Nanobody substitutions against a bacterial MoaD/ThiS family protein

The surface covered by the nanobody was a patch of helices and adjoining loops on a bacterial MoaD/ThiS family protein, where nonpolar side chains lay among lysines and glutamates. All structures and binding outcomes here were predicted from modeled complexes, and none was measured.

Target: MTGVKIKVKFFAYFREVFGAREKELVVEKGATLAELFKKIIETPQQEKELLAGGQLKLQVVIMINGSVVPAEALESRRLEDHSVVAIFPMMGGG

Starting binder: DVQLVESGGGLVQPGGSLRLSCAASGFTIRNYLMGWFRQAPGKEREFIGAISHYIGLPYYAVSEKGRFTISRDNSKNTLYLQMNSLRPEDTAVYYCAAGETGDNVYSPSGYDYWGQGTLVTVSS

A model of the two together, with the target as the first chain:
């Protein structure tokens, strides 16, 4: 197996949207954040909660190992083995 | 001019496989919701599967999951439908479609441009 192990954590209403507090999965070495999304998104409704026109929505915050990932990095940010990807909504004041 | 042209239809025996192609011109398929539908005589258009804008998230009708695979080749501006384990009830005209907004993925109403269709006949 040449893949890398990723843990995805869902917070707030994303837990209901995805039906889990977390998921653990294997992706290919060198996979991007976009390729991770292809594995975790199963319905158009789930897609609409994270993406608009294929781009990360402004209201969605992604952190990898505690560091915020900018929205434009979806197709370029590559995942490392044992990475933790947290998905949560930006607070409403913002 | 926007155009979608399906090809690859034909006569196939039950249990066989067939790959349909949809060549797009006048637009870049990566920027569109791309879908496959089919229509048997006397029936309404039935959703088969789709690939969303840009990163290309695939969606399938529940009944067809596991037998049919949708894919796209952005460099050739072409959408594909791989059909395996074909049955007589798969006999239909198969349509390629493109949607600008990405709304209503499972419904014909979500798609603005349609191909002419390609006939698939599954018979002994």
């Amino acid at each position: 197996m040449t893949g890398v192990k990723i843990k995805v954590k869902f917070f707030a209403y994303f837990r209901e949207v995805f039906g889990a507090r977390e998921k653990e999965l294997v992706v290919e070495k060198g996979a991007t954040l976009a390729e991770l999304f292809k594995k975790i998104i199963e319905t158009p409704q789930q897609e609409k909660e994270l993406l608009a026109g294929g781009q990360l929505k402004l209201q969605v915050v992604i952190m990898i190992n505690g560091s915020v990932v900018p929205a434009e990095a979806l197709e370029s940010r590559r995942l490392e083995d044992h990475s933790v990807v947290a998905i949560f909504p930006m607070m409403g004041g913002g | 001019d926007v155009q979608l042209v399906e090809s690859g239809g034909g006569l196939v025996q039950p249990g066989g496989s067939l790959r349909l192609s949809c060549a797009a011109s006048g637009f870049t398929i990566r920027n569109y919701l791309m879908g496959w539908f089919r229509q048997a005589p006397g029936k309404e258009r039935e959703f088969i599967g789709a690939i969303s804008h840009y990163i290309g998230l695939p969606y399938y009708a529940v009944s067809e999951k596991g037998r049919f695979t949708i894919s796209r080749d952005n460099s050739k501006n072409t959408l594909y439908l791989q059909m395996n384990s074909l049955r007589p009830e798969d006999t239909a005209v198969y349509y390629c479609a493109a949607g600008e907004t990405g709304d209503n993925v499972y419904s014909p109403s979500g798609y603005d441009y349609w191909g002419q269709g390609t006939l698939v006949t599954v018979s002994s």

In the starting binder's CDR2, I55 and L57 sat against a partly nonpolar area including target A34, I41 and L51, while S52 and Y59 hydrogen-bonded to target E47. CDR3 placed V105 and Y106 against target P44. Salt bridges joined binder R30 to target E75 and binder D103 to target K48. Each step changed the binder and was compared with the reference, the best design up to that point.

Step 1 introduced Y106M, and the binder was predicted to bind less readily. The CDR3 tyrosine had rested on target P44, and the methionine variant could not be placed reliably. A flat aromatic ring probably suited the proline better than a flexible chain. The start remained the reference.

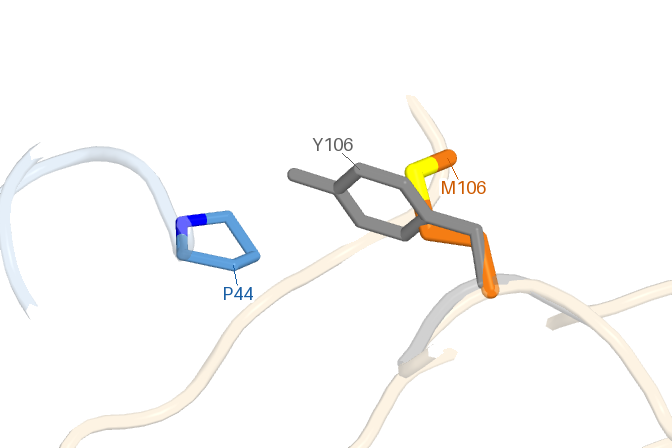
Y106M overlaid on the earlier pose near target P44, with the old side chain gray, the new one orange and target residues blue. These views use one predicted model apiece and draw its polar contacts as dashes; the text goes by what most predictions agree on, which may be fewer bonds.

Upon G56E in step 2, the modeled complex formed less readily. Binder G56 in CDR2 had only grazed target K38, and the variant's binding position was uncertain. The loop may have needed glycine's small size or backbone freedom more than a charge near that lysine. Glycine stayed.

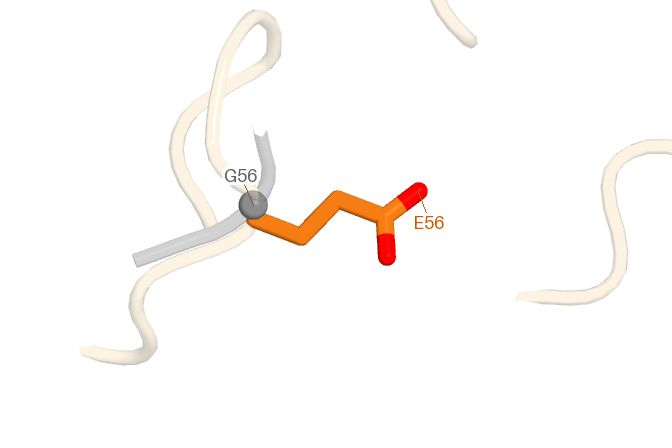
G56E, with no target residue close enough to be drawn.

In step 3, H53S+I55N+Y59T appeared to leave predicted affinity lower. Binder H53 had brushed target G53 and G54, I55 had met target A34, L51 and E75, and Y59 had lain along target E42 to P44 while bonding to E47. No dependable complex emerged. Smaller polar side chains plausibly covered this surface poorly, but no single substitution could be blamed. The set was dropped.

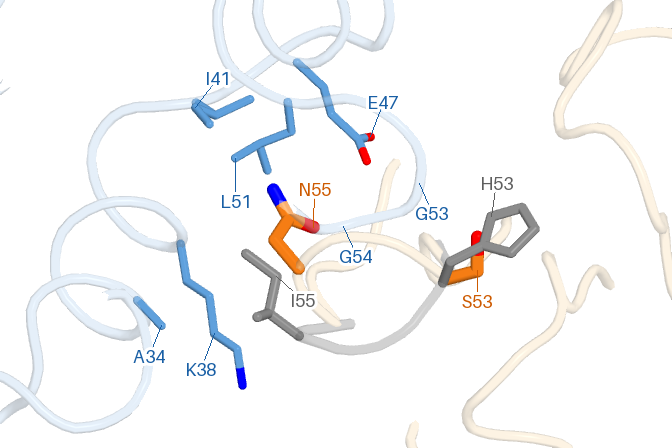
I55N and H53S overlaid on the earlier pose, with target A34, K38, I41, E47, L51, G53 and G54.

What L57I did to predicted binding in step 4 was improve it. Isoleucine touched target K38, I41 and E47 just as leucine had, while binder Y59 lost its packing against target E42 and E47. The contacts did not explain the gain, though branching nearer the backbone may have steadied CDR2. This variant became the reference.

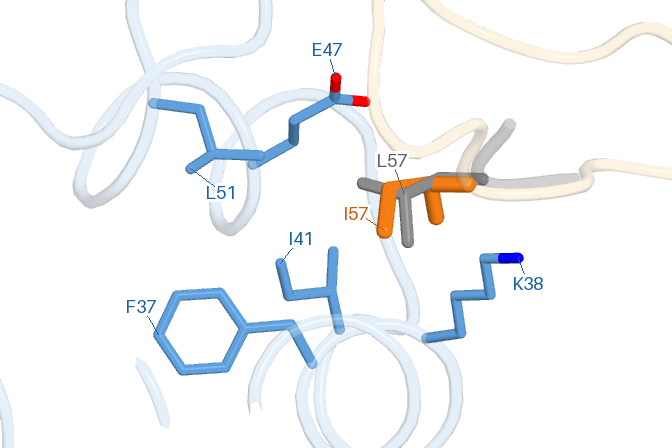
L57I with target F37, K38, I41, E47 and L51.

Per the model, binding after Y106F in step 5 moved neither up nor down appreciably. Phenylalanine kept the contact with target P44. Together with the methionine result, this suggested that the ring mattered and its hydroxyl was dispensable. The reference kept Y106.

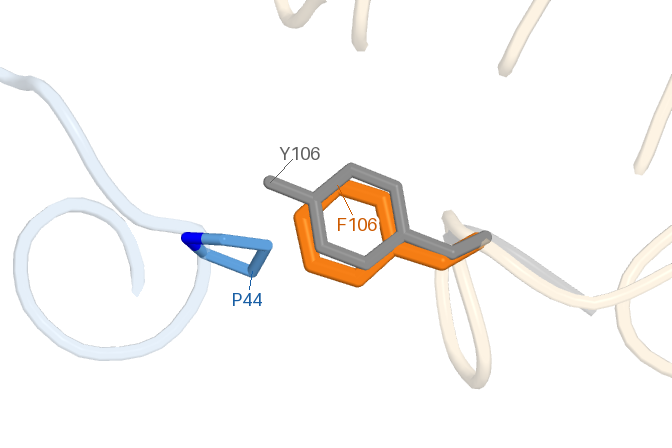
Y106F beside target P44.

Step 6 introduced I57H, and the binder was predicted to bind far less readily. Isoleucine had fitted against target K38, I41 and E47, whereas the histidine variant had no trustworthy placement. A polar ring probably matched I41 and the carbon stems of its charged neighbors poorly. I57 stayed.

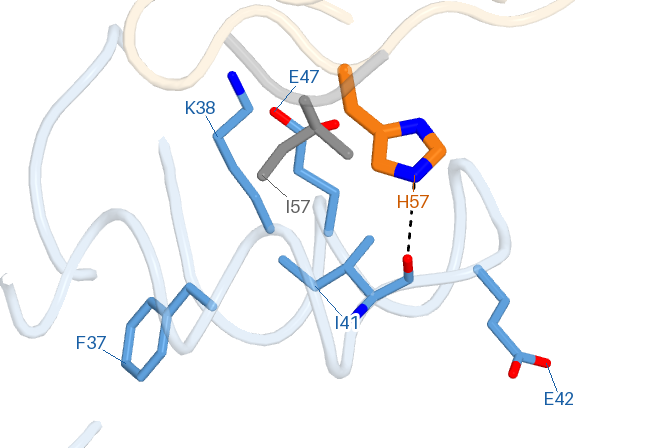
I57H with target F37, K38, I41, E42 and E47.

Upon I55K in step 7, the modeled complex formed far less readily. Binder I55 had contacted target A34, L51 and E75 and made a backbone hydrogen bond to target K38. The lysine's contacts could not be assigned. Burying a charge beside alanine and leucine likely cost more than the nearby glutamate could repay, and the variant was discarded.

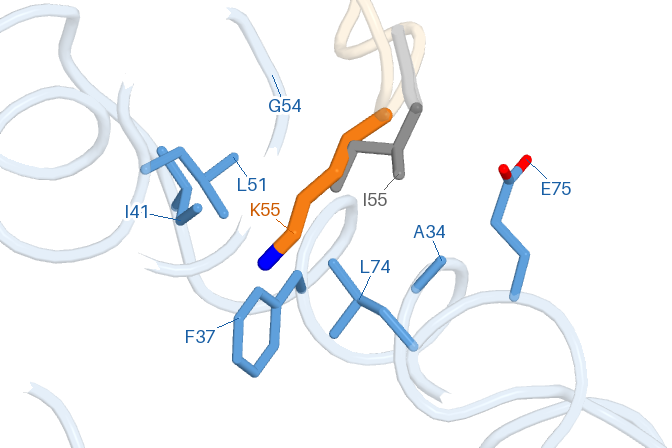
I55K overlaid on the earlier pose, with target A34, F37, I41, L51, G54, L74 and E75.

In step 8, Y54M+I55Y+D103V left predicted affinity far lower. The set replaced the ring lying against target G54 and Q55, enlarged the side chain facing target L51, and removed the charge paired with target K48. The model found no convincing arrangement. Crowding at binder position 55 was one possible cause, but the effects were inseparable. The reference stood.

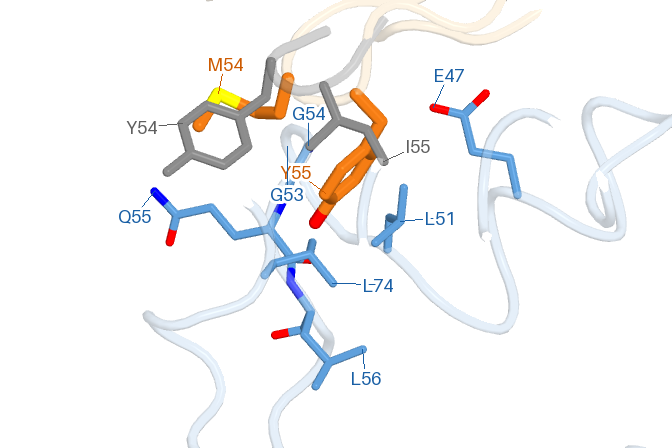
I55Y and Y54M overlaid on the earlier pose, with target E47, L51, G53, G54, Q55, L56 and L74.

What I57Y did to computed binding in step 9 was reduce it sharply. The fit against target K38, I41 and E47 gave way to an unresolved complex. As with histidine, a rigid ring seemed ill suited to a space that accepted branched aliphatic chains. Isoleucine was retained.

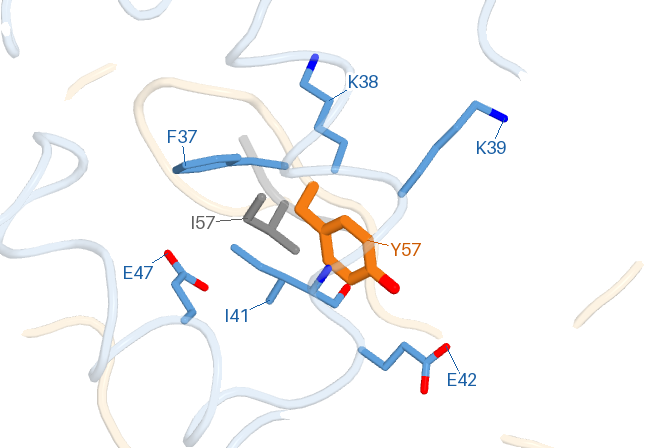
I57Y overlaid on the earlier pose, with target F37, K38, K39, I41, E42 and E47.

Per the model, binding after Y54N in step 10 stayed about level. Tyrosine had leaned on target G54 and Q55. Asparagine kept the former contact and hydrogen-bonded to the backbone of target G53, while binder Y59 regained contact with target E42. The target's glycine-rich loop apparently accepted either kind of partner. The substitution was not carried forward.

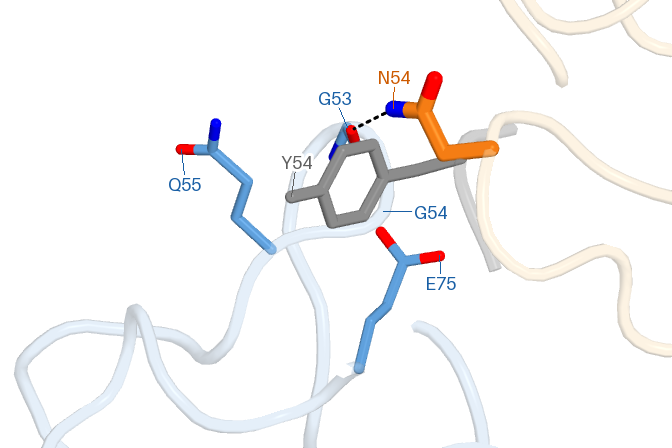
Y54N with target G53, G54, Q55 and E75.

Step 11 introduced R30L, and the binder was predicted to bind much as before. The salt bridge from CDR1 to target E75 disappeared, and leucine made no lasting contact in its place. That charge pair probably contributed little, as is common when water competes for both partners. The reference kept R30.

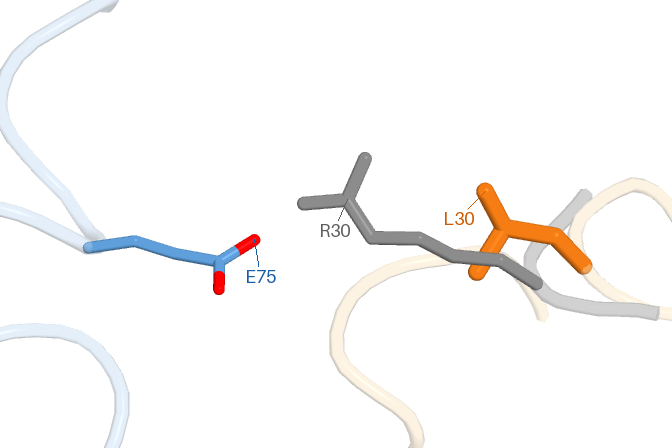
R30L beside target E75.

Upon I57E in step 12, the modeled complex formed far less readily. No reliable contacts replaced those with target K38, I41 and E47. A carboxylate would have been costly to bury against I41 and may have been repelled by E47. The reference was unchanged.

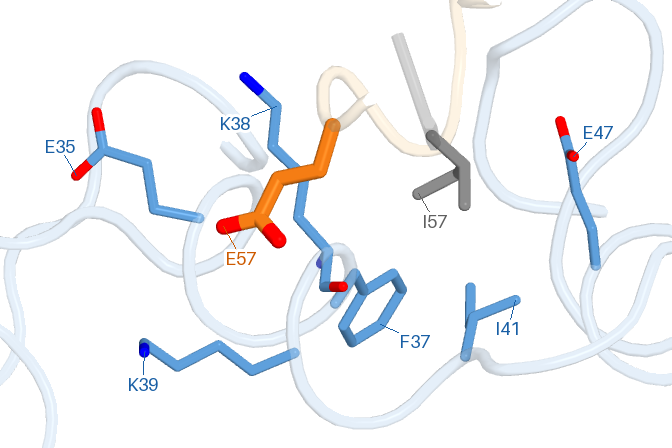
I57E overlaid on the earlier pose, with target E35, F37, K38, K39, I41 and E47.

In step 13, H53L+G56L+Y59F left expected affinity far lower. Binder H53 had touched target G53, G56 had skimmed target K38, and Y59 had hydrogen-bonded to target E47 and the backbone of T43. The variant could not be positioned with confidence. Loss of the tyrosine hydroxyl or added bulk at the glycine could have been responsible, but neither was isolated. The set was dropped.

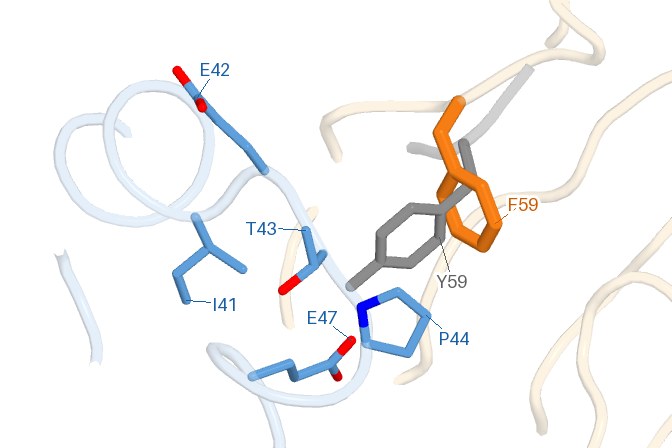
Y59F overlaid on the earlier pose, with target I41, E42, T43, P44 and E47.

What H53P did to predicted binding in step 14 was improve it. Proline gave up histidine's contact with target G53 and made no persistent one of its own. Binder Y59 picked up target E42, while binder Y54 lost target Q55. The benefit may have been indirect, with proline holding CDR2 in a suitable shape. H53P joined L57I in the reference.

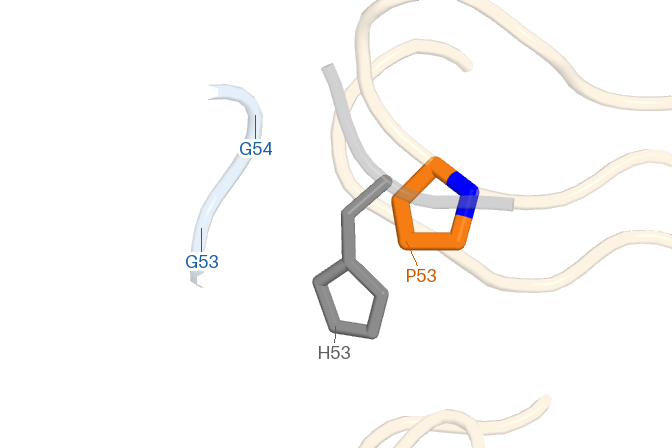
H53P beside target G53 and G54.

Per the model, binding after Y59W in step 15 moved steeply downward. Tyrosine had covered target E42, T43 and P44 and hydrogen-bonded to the T43 backbone and E47. With tryptophan, the binding geometry was uncertain. Its larger ring, lacking a hydroxyl, probably could not reproduce that combination. Y59 stayed.

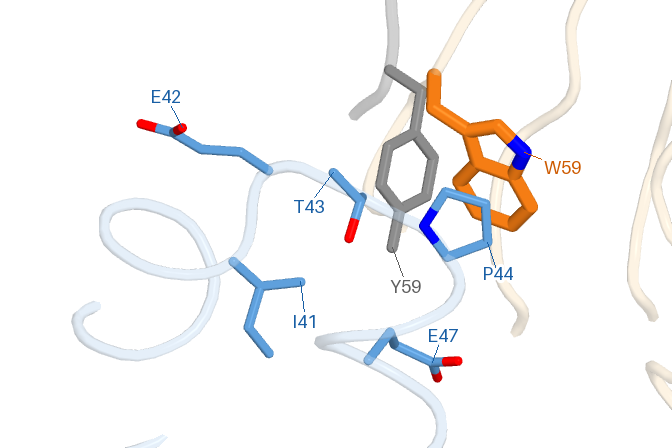
Y59W with target I41, E42, T43, P44 and E47.

Step 16 introduced R30Q+P58R+D103T, and the binder was predicted to bind less readily. The salt bridges to target E75 and K48 were lost, along with binder P58's faint contact with target K38, and none of the new residues engaged the target consistently. Since R30L had been tolerated, binder positions 58 and 103 were the likelier causes, though neither was tested alone. The reference stood.

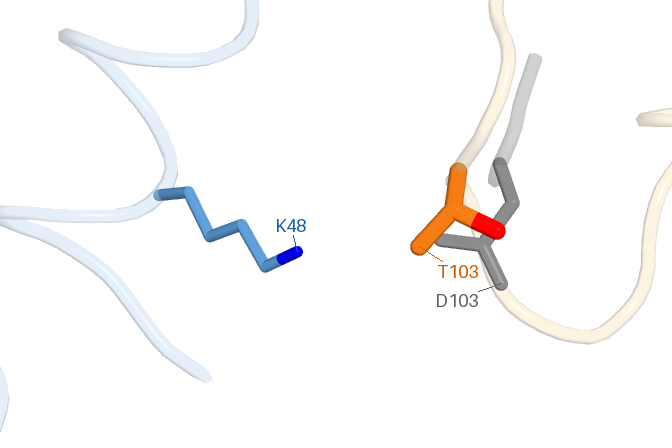
D103T beside target K48.

Upon Y54G+G102L+D112A in step 17, the modeled complex formed more readily. In CDR3, L102 reached target E47 and K48, where glycine had made no stable contact. Binder position 54 now only grazed target G53 and G54, binder Y59 lost target E42, and binder position 112 had no lasting contact before or after. Leucine lying against the carbon stems of the charged residues was a plausible explanation, but the credit belonged to the whole set, which entered the reference.

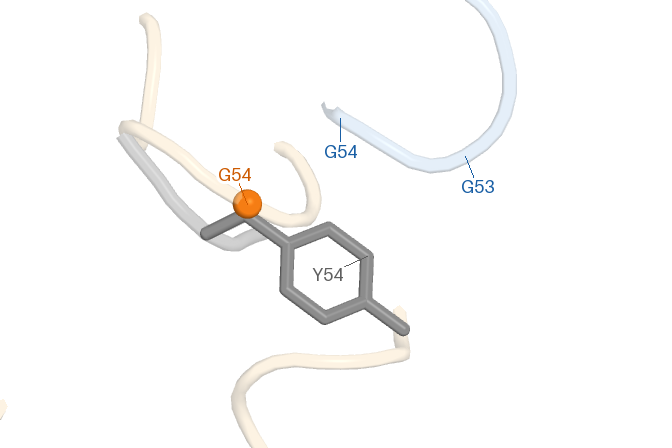
Binder Y54G beside target G53 and G54.

In step 18, G110S appeared to leave predicted affinity lower. Neither residue at this CDR3 position held a contact with the target, so the interface offered no explanation. The loop may have relied on a backbone shape easier for glycine to adopt. G110 was retained.

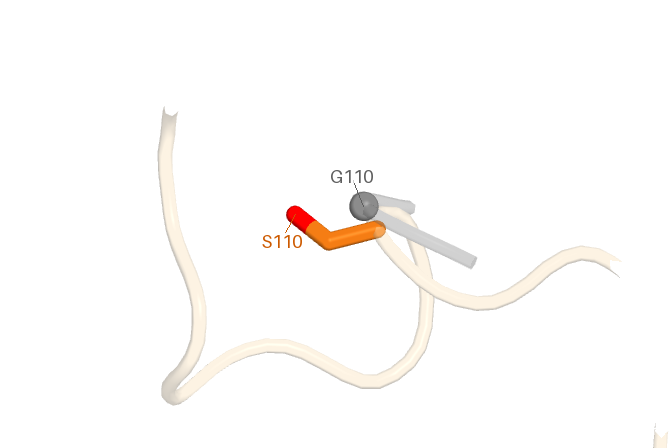
G110S, with no target residue close enough to be drawn.

The best design overall came from step 17 and carried H53P+Y54G+L57I+G102L+D112A. Its predicted binding was far better than that of the start, and its interface was modeled with confidence.

Final binder: DVQLVESGGGLVQPGGSLRLSCAASGFTIRNYLMGWFRQAPGKEREFIGAISPGIGIPYYAVSEKGRFTISRDNSKNTLYLQMNSLRPEDTAVYYCAAGETLDNVYSPSGYAYWGQGTLVTVSS

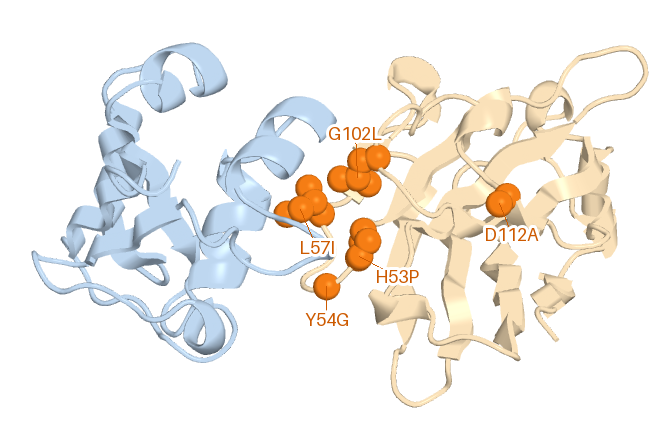
The whole final complex, with the target pale blue, the binder pale orange and side chains that differ from the start as orange spheres.

The predictions favored an interface carried by the binder's CDR2: isoleucine at 55 against target A34, L51 and L74, isoleucine at 57 against target K38, I41 and E47, and tyrosine at 59 bonding to the target's T43 backbone and, alongside binder S52, to E47. In CDR3 they favored an aromatic ring at 106 beside V105 on target P44. The best design also had proline at 53 and set L102 and D103 against target K48, although the latter two positions were only varied in combinations. Binder positions 30 and 54 tolerated change. The predictions argued against rings or a negative charge at binder position 57, lysine at 55, tryptophan at 59, methionine at 106, and the side chains tried in place of glycine at 56 and 110.